The starting design is a 121-residue nanobody that sits against an alpha/beta hydrolase from Blautia, touching it with all three CDR loops. All structures and binding outcomes here are computed, not measured. Residues are numbered sequentially along each chain, not by an antibody scheme.

Target sequence: MIKENNILEKTLEIAEKGYGTYRWSYDMRSYLPVAGAMKMVQKKEYESIACGGFSAGCDMLLRAIAFTSVRCDLMILQGPWIPVLEEHAETVVSAIREKNIALRIFCGSEDDDCLPMAKQLYEAAKWGKCNVKFTVQENNRHQFPEKMYTILH

Starting binder: EVQLVESGGGLVQPGGSLRLSCAASGSIRSIAASAWYRQAPGKGRELVAGINALGSTKYADSVKGRFTISRDNAKNTLYLQMNSLRPEDTAVYYCAFRMLGRSGSEFITYWGQGTLVTVSS

The two are predicted to dock like this:
Amino acid sequence: MIKENNILEKTLEIAEKGYGTYRWSYDMRSYLPVAGAMKMVQKKEYESIACGGFSAGCDMLLRAIAFTSVRCDLMILQGPWIPVLEEHAETVVSAIREKNIALRIFCGSEDDDCLPMAKQLYEAAKWGKCNVKFTVQENNRHQFPEKMYTILH
Amino acid sequence: EVQLVESGGGLVQPGGSLRLSCAASGSIRSIAASAWYRQAPGKGRELVAGINALGSTKYADSVKGRFTISRDNAKNTLYLQMNSLRPEDTAVYYCAFRMLGRSGSEFITYWGQGTLVTVSS
């Protein structure tokens, strides 16, 4: 039996290392490097794969899942800025359901910029009967979690 | 870089109407929210009306029913229709756009220079 969750650190590392792609060129909305990284992870024989994203990085993960064949077992979204929902909400929800992704959404109660879209995703995924949970983090703003480990529990 | 230019201010009699415009130009990114603030002499800046990325609006109690915020996403322009104006509406009106930063992580608020609205007989 092999440990299930050493991928989250790699996914976050890839997102950080590609942060120039989606942080710097956000208007291009290039999710292709993220999908490429997930495909490389999928070539390995892990028991389970987890992905994590923050802010606009969540949009890139959702586009990768919705528009390519890549998958993960667990997706963790912190403070999601996710304009993909405007025109592709049904495609995103269908991909999460069909790929059997466990979706975990976190957003700070003081994150006024992202809380509306976090709620929108939660309601759409719940209506679409996805495995989804939403946690509003009291007294948190729009910030990357200081301890990603605590989000997993 | 982003620049915001307000227009439409001026002198108007009580009960009159004005329409403010705020045109955003430059490197426009995802807009999380847009709003009008006002500041009367000797007072702090207060929110008048706001509209978020999902189209949800909010208004200060003092302007509800008289003011209407709207936007034209194709022109990146924010509007404030002000009806039934009162002397206490006299202030410098500022538009603000809150946009996603280049990194895709944080949000930045840009402010216009302000346009003066005077309601006086």

The binder's S30, A32, A53 and F107 gather around the target's W81, and S30 hydrogen-bonds to both W81 and the target's Y26. In CDR2, L54 rests on the target's P116. In CDR3, R98 forms a salt bridge with the target's D113, L100 lies against Y26, and the backbone of G104 and S105 hydrogen-bonds to the target's S55, A56 and H142. This design is the first running best.

## Round 1

In complex with the target, the R98→K + S103→H variant is predicted to lose much affinity. K98 keeps the salt bridge to the target's D113, while H103 only grazes the target's Y26 from a previously idle position. The binder's L54 also comes off the target's P116, but these modest changes hardly explain so large a drop.

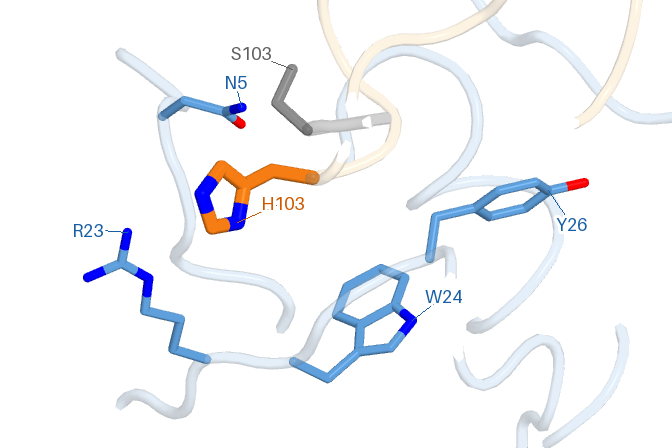
S103→H near the target's W24 and Y26, with the old side chain gray, the new one orange and target residues blue. Each close-up shows one of several predicted models, with close polar atoms joined by dashes; the discussion ignores those that don't recur across predictions.

## Round 2

The L100→Y + R102→L mutant looks like a big step backward in the prediction. It has no reliable pose, so there are no new contacts to read. R102 had no steady partner, whereas L100 lay against the target's Y26, where a larger, stiffer ring may not fit.

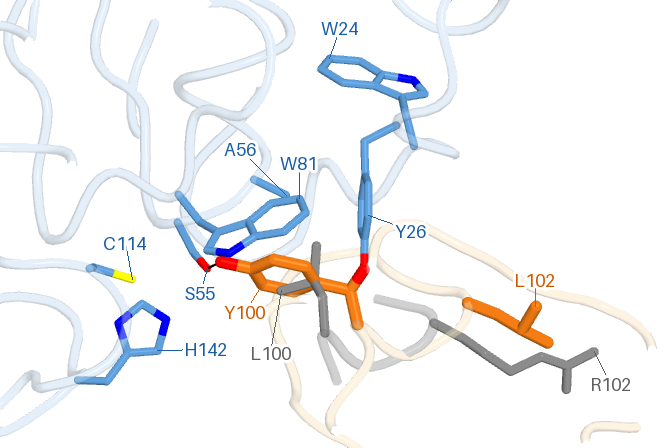
L100→Y + R102→L, with the target's Y26, A56 and W81.

## Round 3

Against the running best, L100→H + S103→I is computed to be far worse. Again no dependable pose emerges. Histidine puts a polar ring where leucine offered the target's Y26 a greasy surface, though the branched isoleucine in CDR3 could also be responsible.

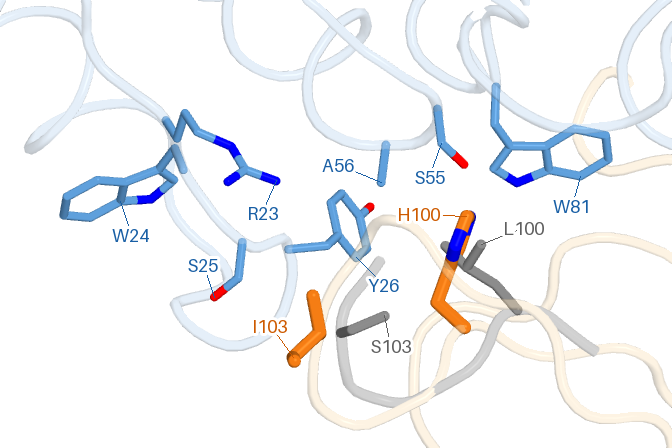
L100→H + S103→I, with the target's W24, Y26 and W81.

## Round 4

Were the binder to take on S30→F + R98→K + S103→L + G104→S, the expected result would be a large loss of binding. The model cannot place it with confidence. Phenylalanine lacks the hydroxyl that S30 can offer the target's Y26 and W81. Replacing G104 may also strain the backbone that bonds to the target's S55 and A56, since glycine adopts angles other residues resist.

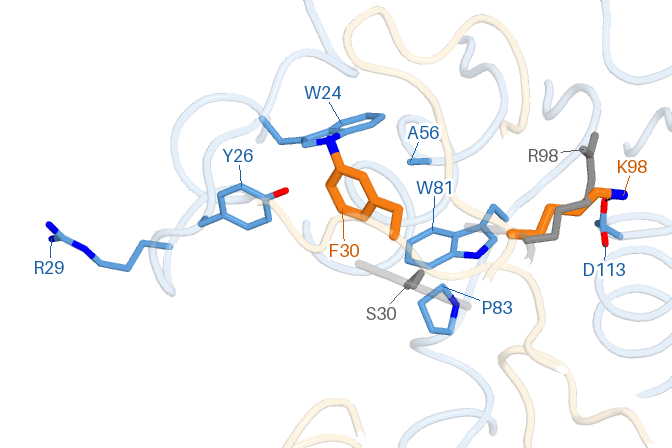
S30→F + R98→K, with the target's Y26, W81 and D113.

## Round 5

When you put I31→Q + L100→F + G101→L + S105→P into the binder, predicted affinity falls steeply. The pose is uncertain. I31 and G101 contributed little contact, but position 100 again receives a ring. Proline also lacks an amide hydrogen, which could disrupt the backbone bonds from position 105 to the target's S55 and H142.

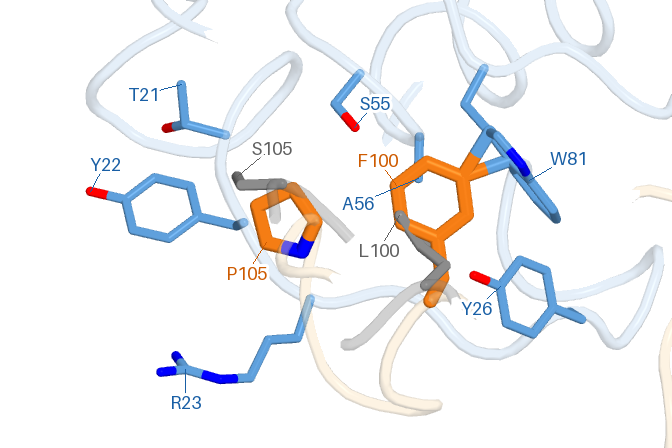
S105→P + L100→F, with the target's Y26, S55 and W81.

## Round 6

The R29→N + S30→W + L54→Q + R98→N variant is modelled as strongly affinity-reducing. No trustworthy pose is found. The binder's R29 had no steady contact, but the other mutations put bulk beside the target's W81, a polar group against its P116 and a neutral residue opposite its D113. Any of these could be costly.

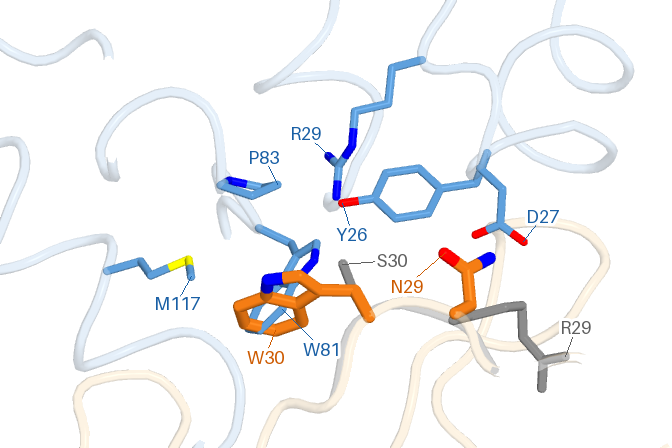
S30→W + R29→N laid onto the earlier design's pose, near the target's Y26, W81 and P83.

## Round 7

A32→M + R98→N looks, by computation, like a major setback. It has no settled pose. The binder's small A32 fitted against the target's W81 and D113, where methionine may be too long, and asparagine cannot replace the charge of R98.

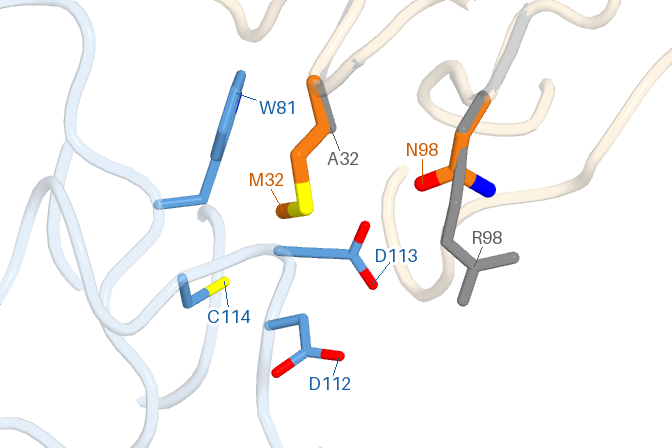
A32→M + R98→N laid onto the earlier design's pose, near the target's W81 and D113.

## Round 8

Compared with the running best, S30→R + R98→E comes out far worse in the model. Its placement is unreliable. Glutamate would face the target's D113 with a like charge, plausibly turning attraction into repulsion, while a long arginine replaces the compact serine beside the target's W81.

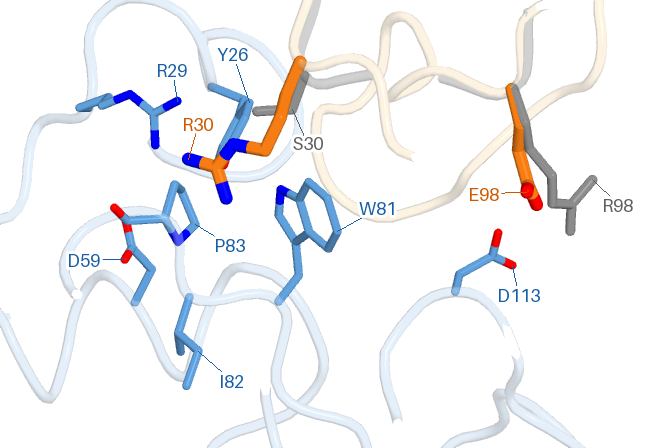
S30→R + R98→E laid onto the earlier design's pose, near the target's Y26, W81 and D113.

## Round 9

Were the binder to take on L54→Y + L100→I + R102→N + S103→D, the expected result would be an improvement in binding. The pose shifts. Y54 keeps the contact with the target's P116, reaches M117 in the same helix and hydrogen-bonds to the backbone of D113. I100 trades the target's Y26 for M28, A56 and W81, a largely nonpolar patch that should suit isoleucine. N102 and D103 only brush the target.

The binder's A53 leaves W81, and A32 and R98 stop packing against D113, although the salt bridge survives. No single mutation can take the credit, and all four carry forward in the new running best.

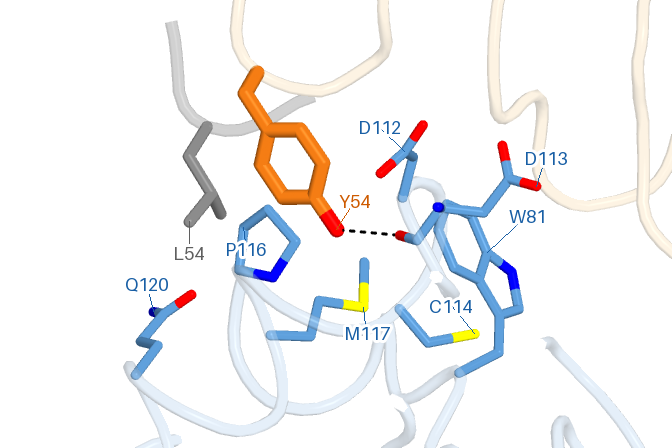
L54→Y, with the target's D113, P116 and M117.

## Round 10

With I31→L + I100→Y + D103→R + F107→L in the binder, predicted affinity drops sharply. No convincing pose remains. Positions 31 and 103 made only glancing contact, but tyrosine may crowd the patch I100 occupied. Leucine also removes the F107 ring, which lay among the target's W81, D113, C114 and H142.

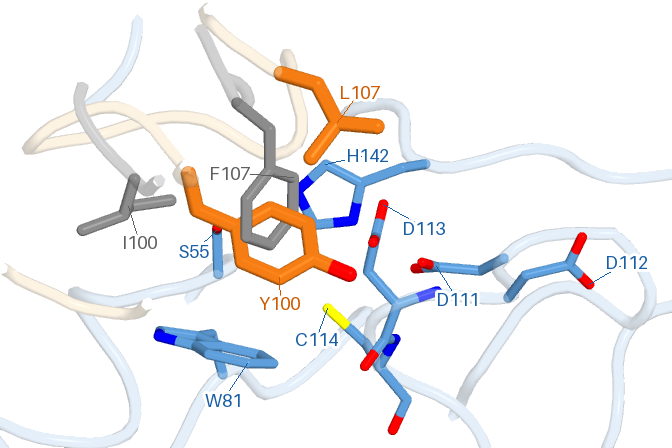
I100→Y + F107→L laid onto the earlier design's pose, near the target's W81, C114 and H142.

## Round 11

The S30→H + D103→T + S105→A + F107→L variant is predicted to weaken the complex greatly. H30 reaches the target's P83 and E86, and T103 merely grazes Y26. A105 keeps the contacts serine made, so these evidently do not need the hydroxyl.

L107, however, no longer reaches the target's C114 or H142. The binder's A32 leaves W81, and its Y54 moves from the target's D113 and P116 toward E86 and Q120. The new contacts apparently do not make up for those lost.

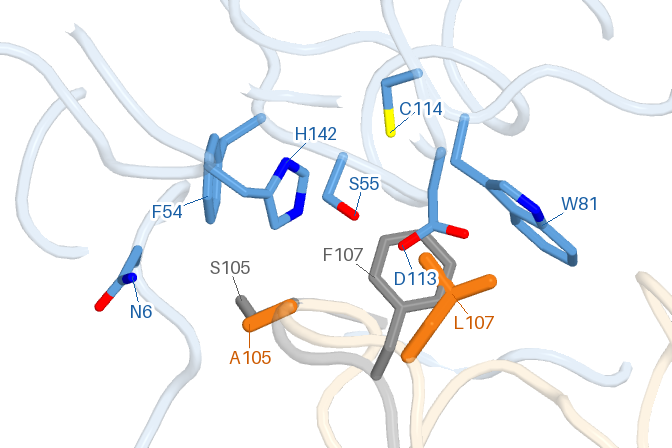
S105→A + F107→L, with the target's F54, S55, C114 and H142.

## Round 12

The I31→F + F107→L mutant looks like a long step backward in the model. F31 skims the target's W81 much as isoleucine did, while L107 again loses C114 and H142. The binder's Y54 gains the target's Q120 and R98 packs against D113 again, but A32 leaves W81, and the S30–W81 and Y54–D113 hydrogen bonds go. The repeated pattern suggests that leucine underfills the space at 107, though it is never tested alone.

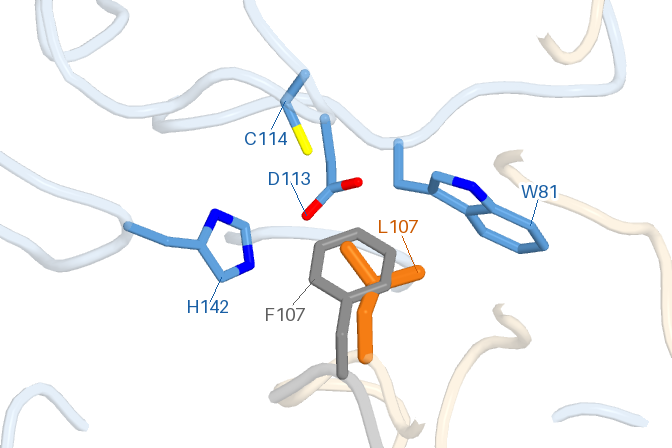
F107→L, with the target's W81, D113, C114 and H142.

## Round 13

Set against the running best, I31→W + A32→V + R98→K + I100→V is computed to be much worse. W31 still hardly meets the target's W81, V32 adds contact with D113, and K98 keeps the salt bridge. The shorter V100 gives up the target's M28 and A56 for Y26, and the binder's S30 loses its hydrogen bond to W81. The contacts do not single out a cause.

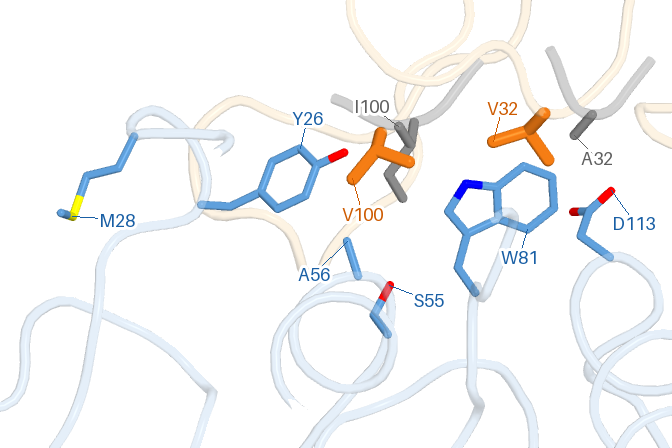
I100→V + A32→V, with the target's Y26, M28, A56 and W81.

## Round 14

If the binder took on G101→A + F107→M, a large loss of binding would be expected. The model finds no firm pose. Flexible methionine may be a poor substitute for a flat ring between the target's W81 and H142. G101 only brushed the target's M28, but alanine there could restrict the shape of CDR3.

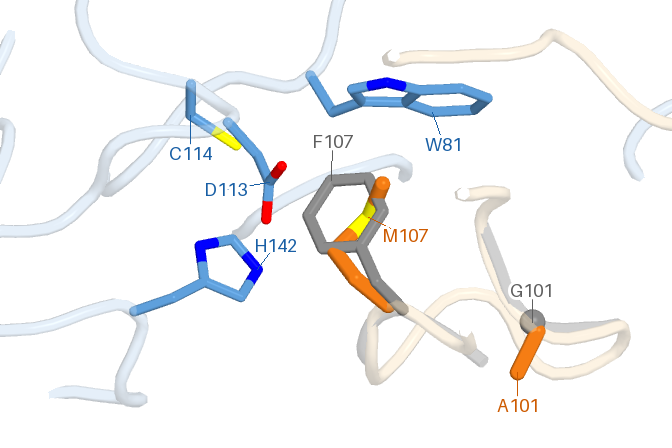
F107→M + G101→A, with the target's W81, C114 and H142.

## Round 15

When you introduce A32→F + Y54→L + I100→P + S105→Y, modelled affinity plunges. The pose is again unresolved. Large rings replace small residues beside the target's W81 and F54, and proline constrains CDR3. Leucine at the binder's position 54 is a less likely culprit, since the starting design accommodates it.

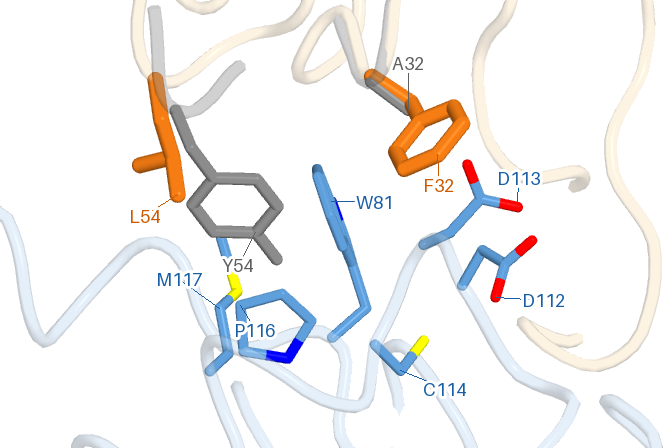
Y54→L + A32→F laid onto the earlier design's pose, near the target's W81, D113 and P116.

## Round 16

The Y54→L + I100→P + S105→Y + F107→M variant is predicted to reduce affinity severely. It too lacks a credible pose, even with A32 intact. Three of its mutations alter CDR3 residues that contacted the target around W81, S55 and H142, so the loop may no longer fit there.

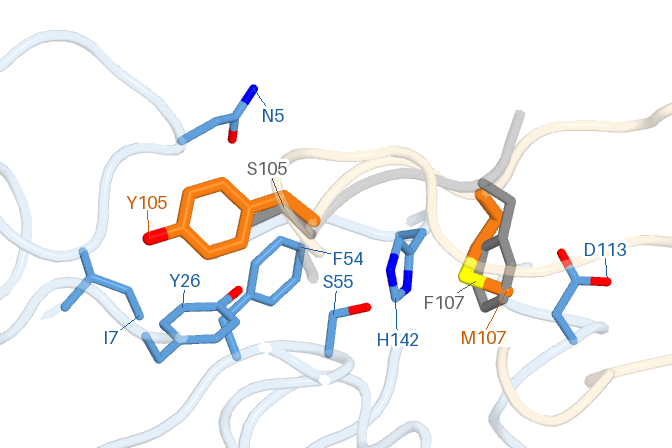
S105→Y + F107→M, with the target's F54, S55 and H142.

## Round 17

The A33→I + Y54→L mutant looks like an improvement in the prediction. The pose shifts, and CDR1's I33 now packs against the target's D112 and D113, where alanine had no steady contact. The binder's L54 gives up M117 and the backbone bond to D113, but lies on the target's P116 and Q120.

The binder's R29, A32 and N52 gain contact with the target's Y26, D113 and P116 respectively, while S30 loses its hydrogen bond to W81. Isoleucine may fill a gap beside the target's acidic loop, although neither mutation is tested alone. Both carry forward.

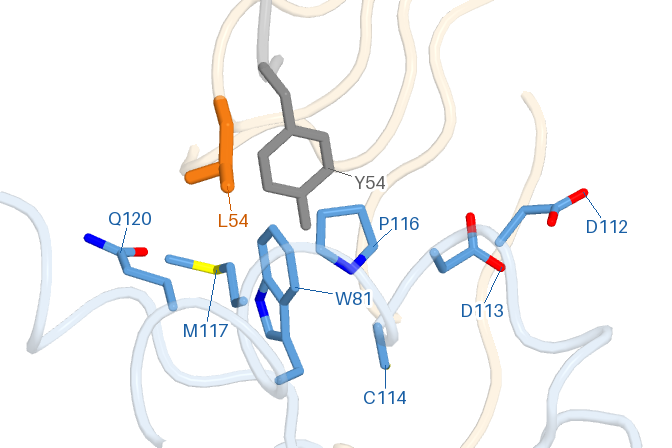
Y54→L, with the target's D113, P116 and Q120.

## What this target wants

The round 17 design is the overall best, predicted to bind far better than the start and with a confidently modelled interface. Its net changes are A33→I + L100→I + R102→N + S103→D.

Final binder: EVQLVESGGGLVQPGGSLRLSCAASGSIRSIAISAWYRQAPGKGRELVAGINALGSTKYADSVKGRFTISRDNAKNTLYLQMNSLRPEDTAVYYCAFRMIGNDGSEFITYWGQGTLVTVSS

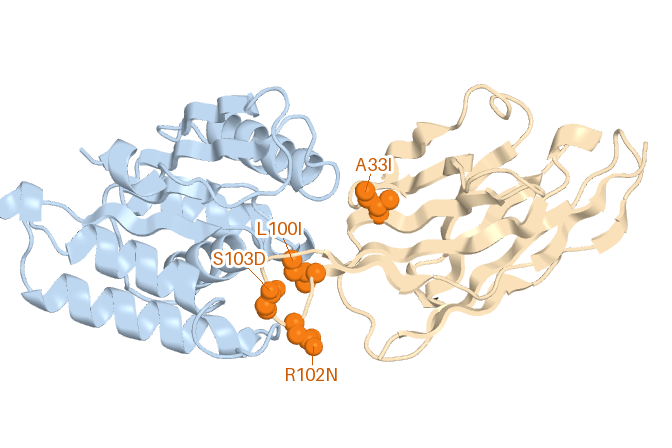
The whole final complex, with the target pale blue, the binder pale orange and side chains that differ from the start as orange spheres.

The predictions favor a binder that surrounds the target's W81. Small residues at binder positions 30, 32 and 53 lie against it, with S30 also hydrogen-bonding to the target's E86. Isoleucine at 100 meets W81 and Y26, and phenylalanine at 107 spans W81, D113, C114 and H142. The target's D113 is best served by the charge of R98, with I33 packing alongside. Leucine or tyrosine at binder position 54 can cover the target's P116, while compact G104 and S105 present their backbone to the target's S55, A56 and H142. Polar N102 and D103 are accommodated, with no clear role of their own.

The predictions disfavor variants with bulk at binder positions 30 or 32, an aromatic ring or proline at 100, proline or tyrosine at 105, or a replacement for R98 or F107. Every round changes several residues at once, so these preferences are inferences from combinations.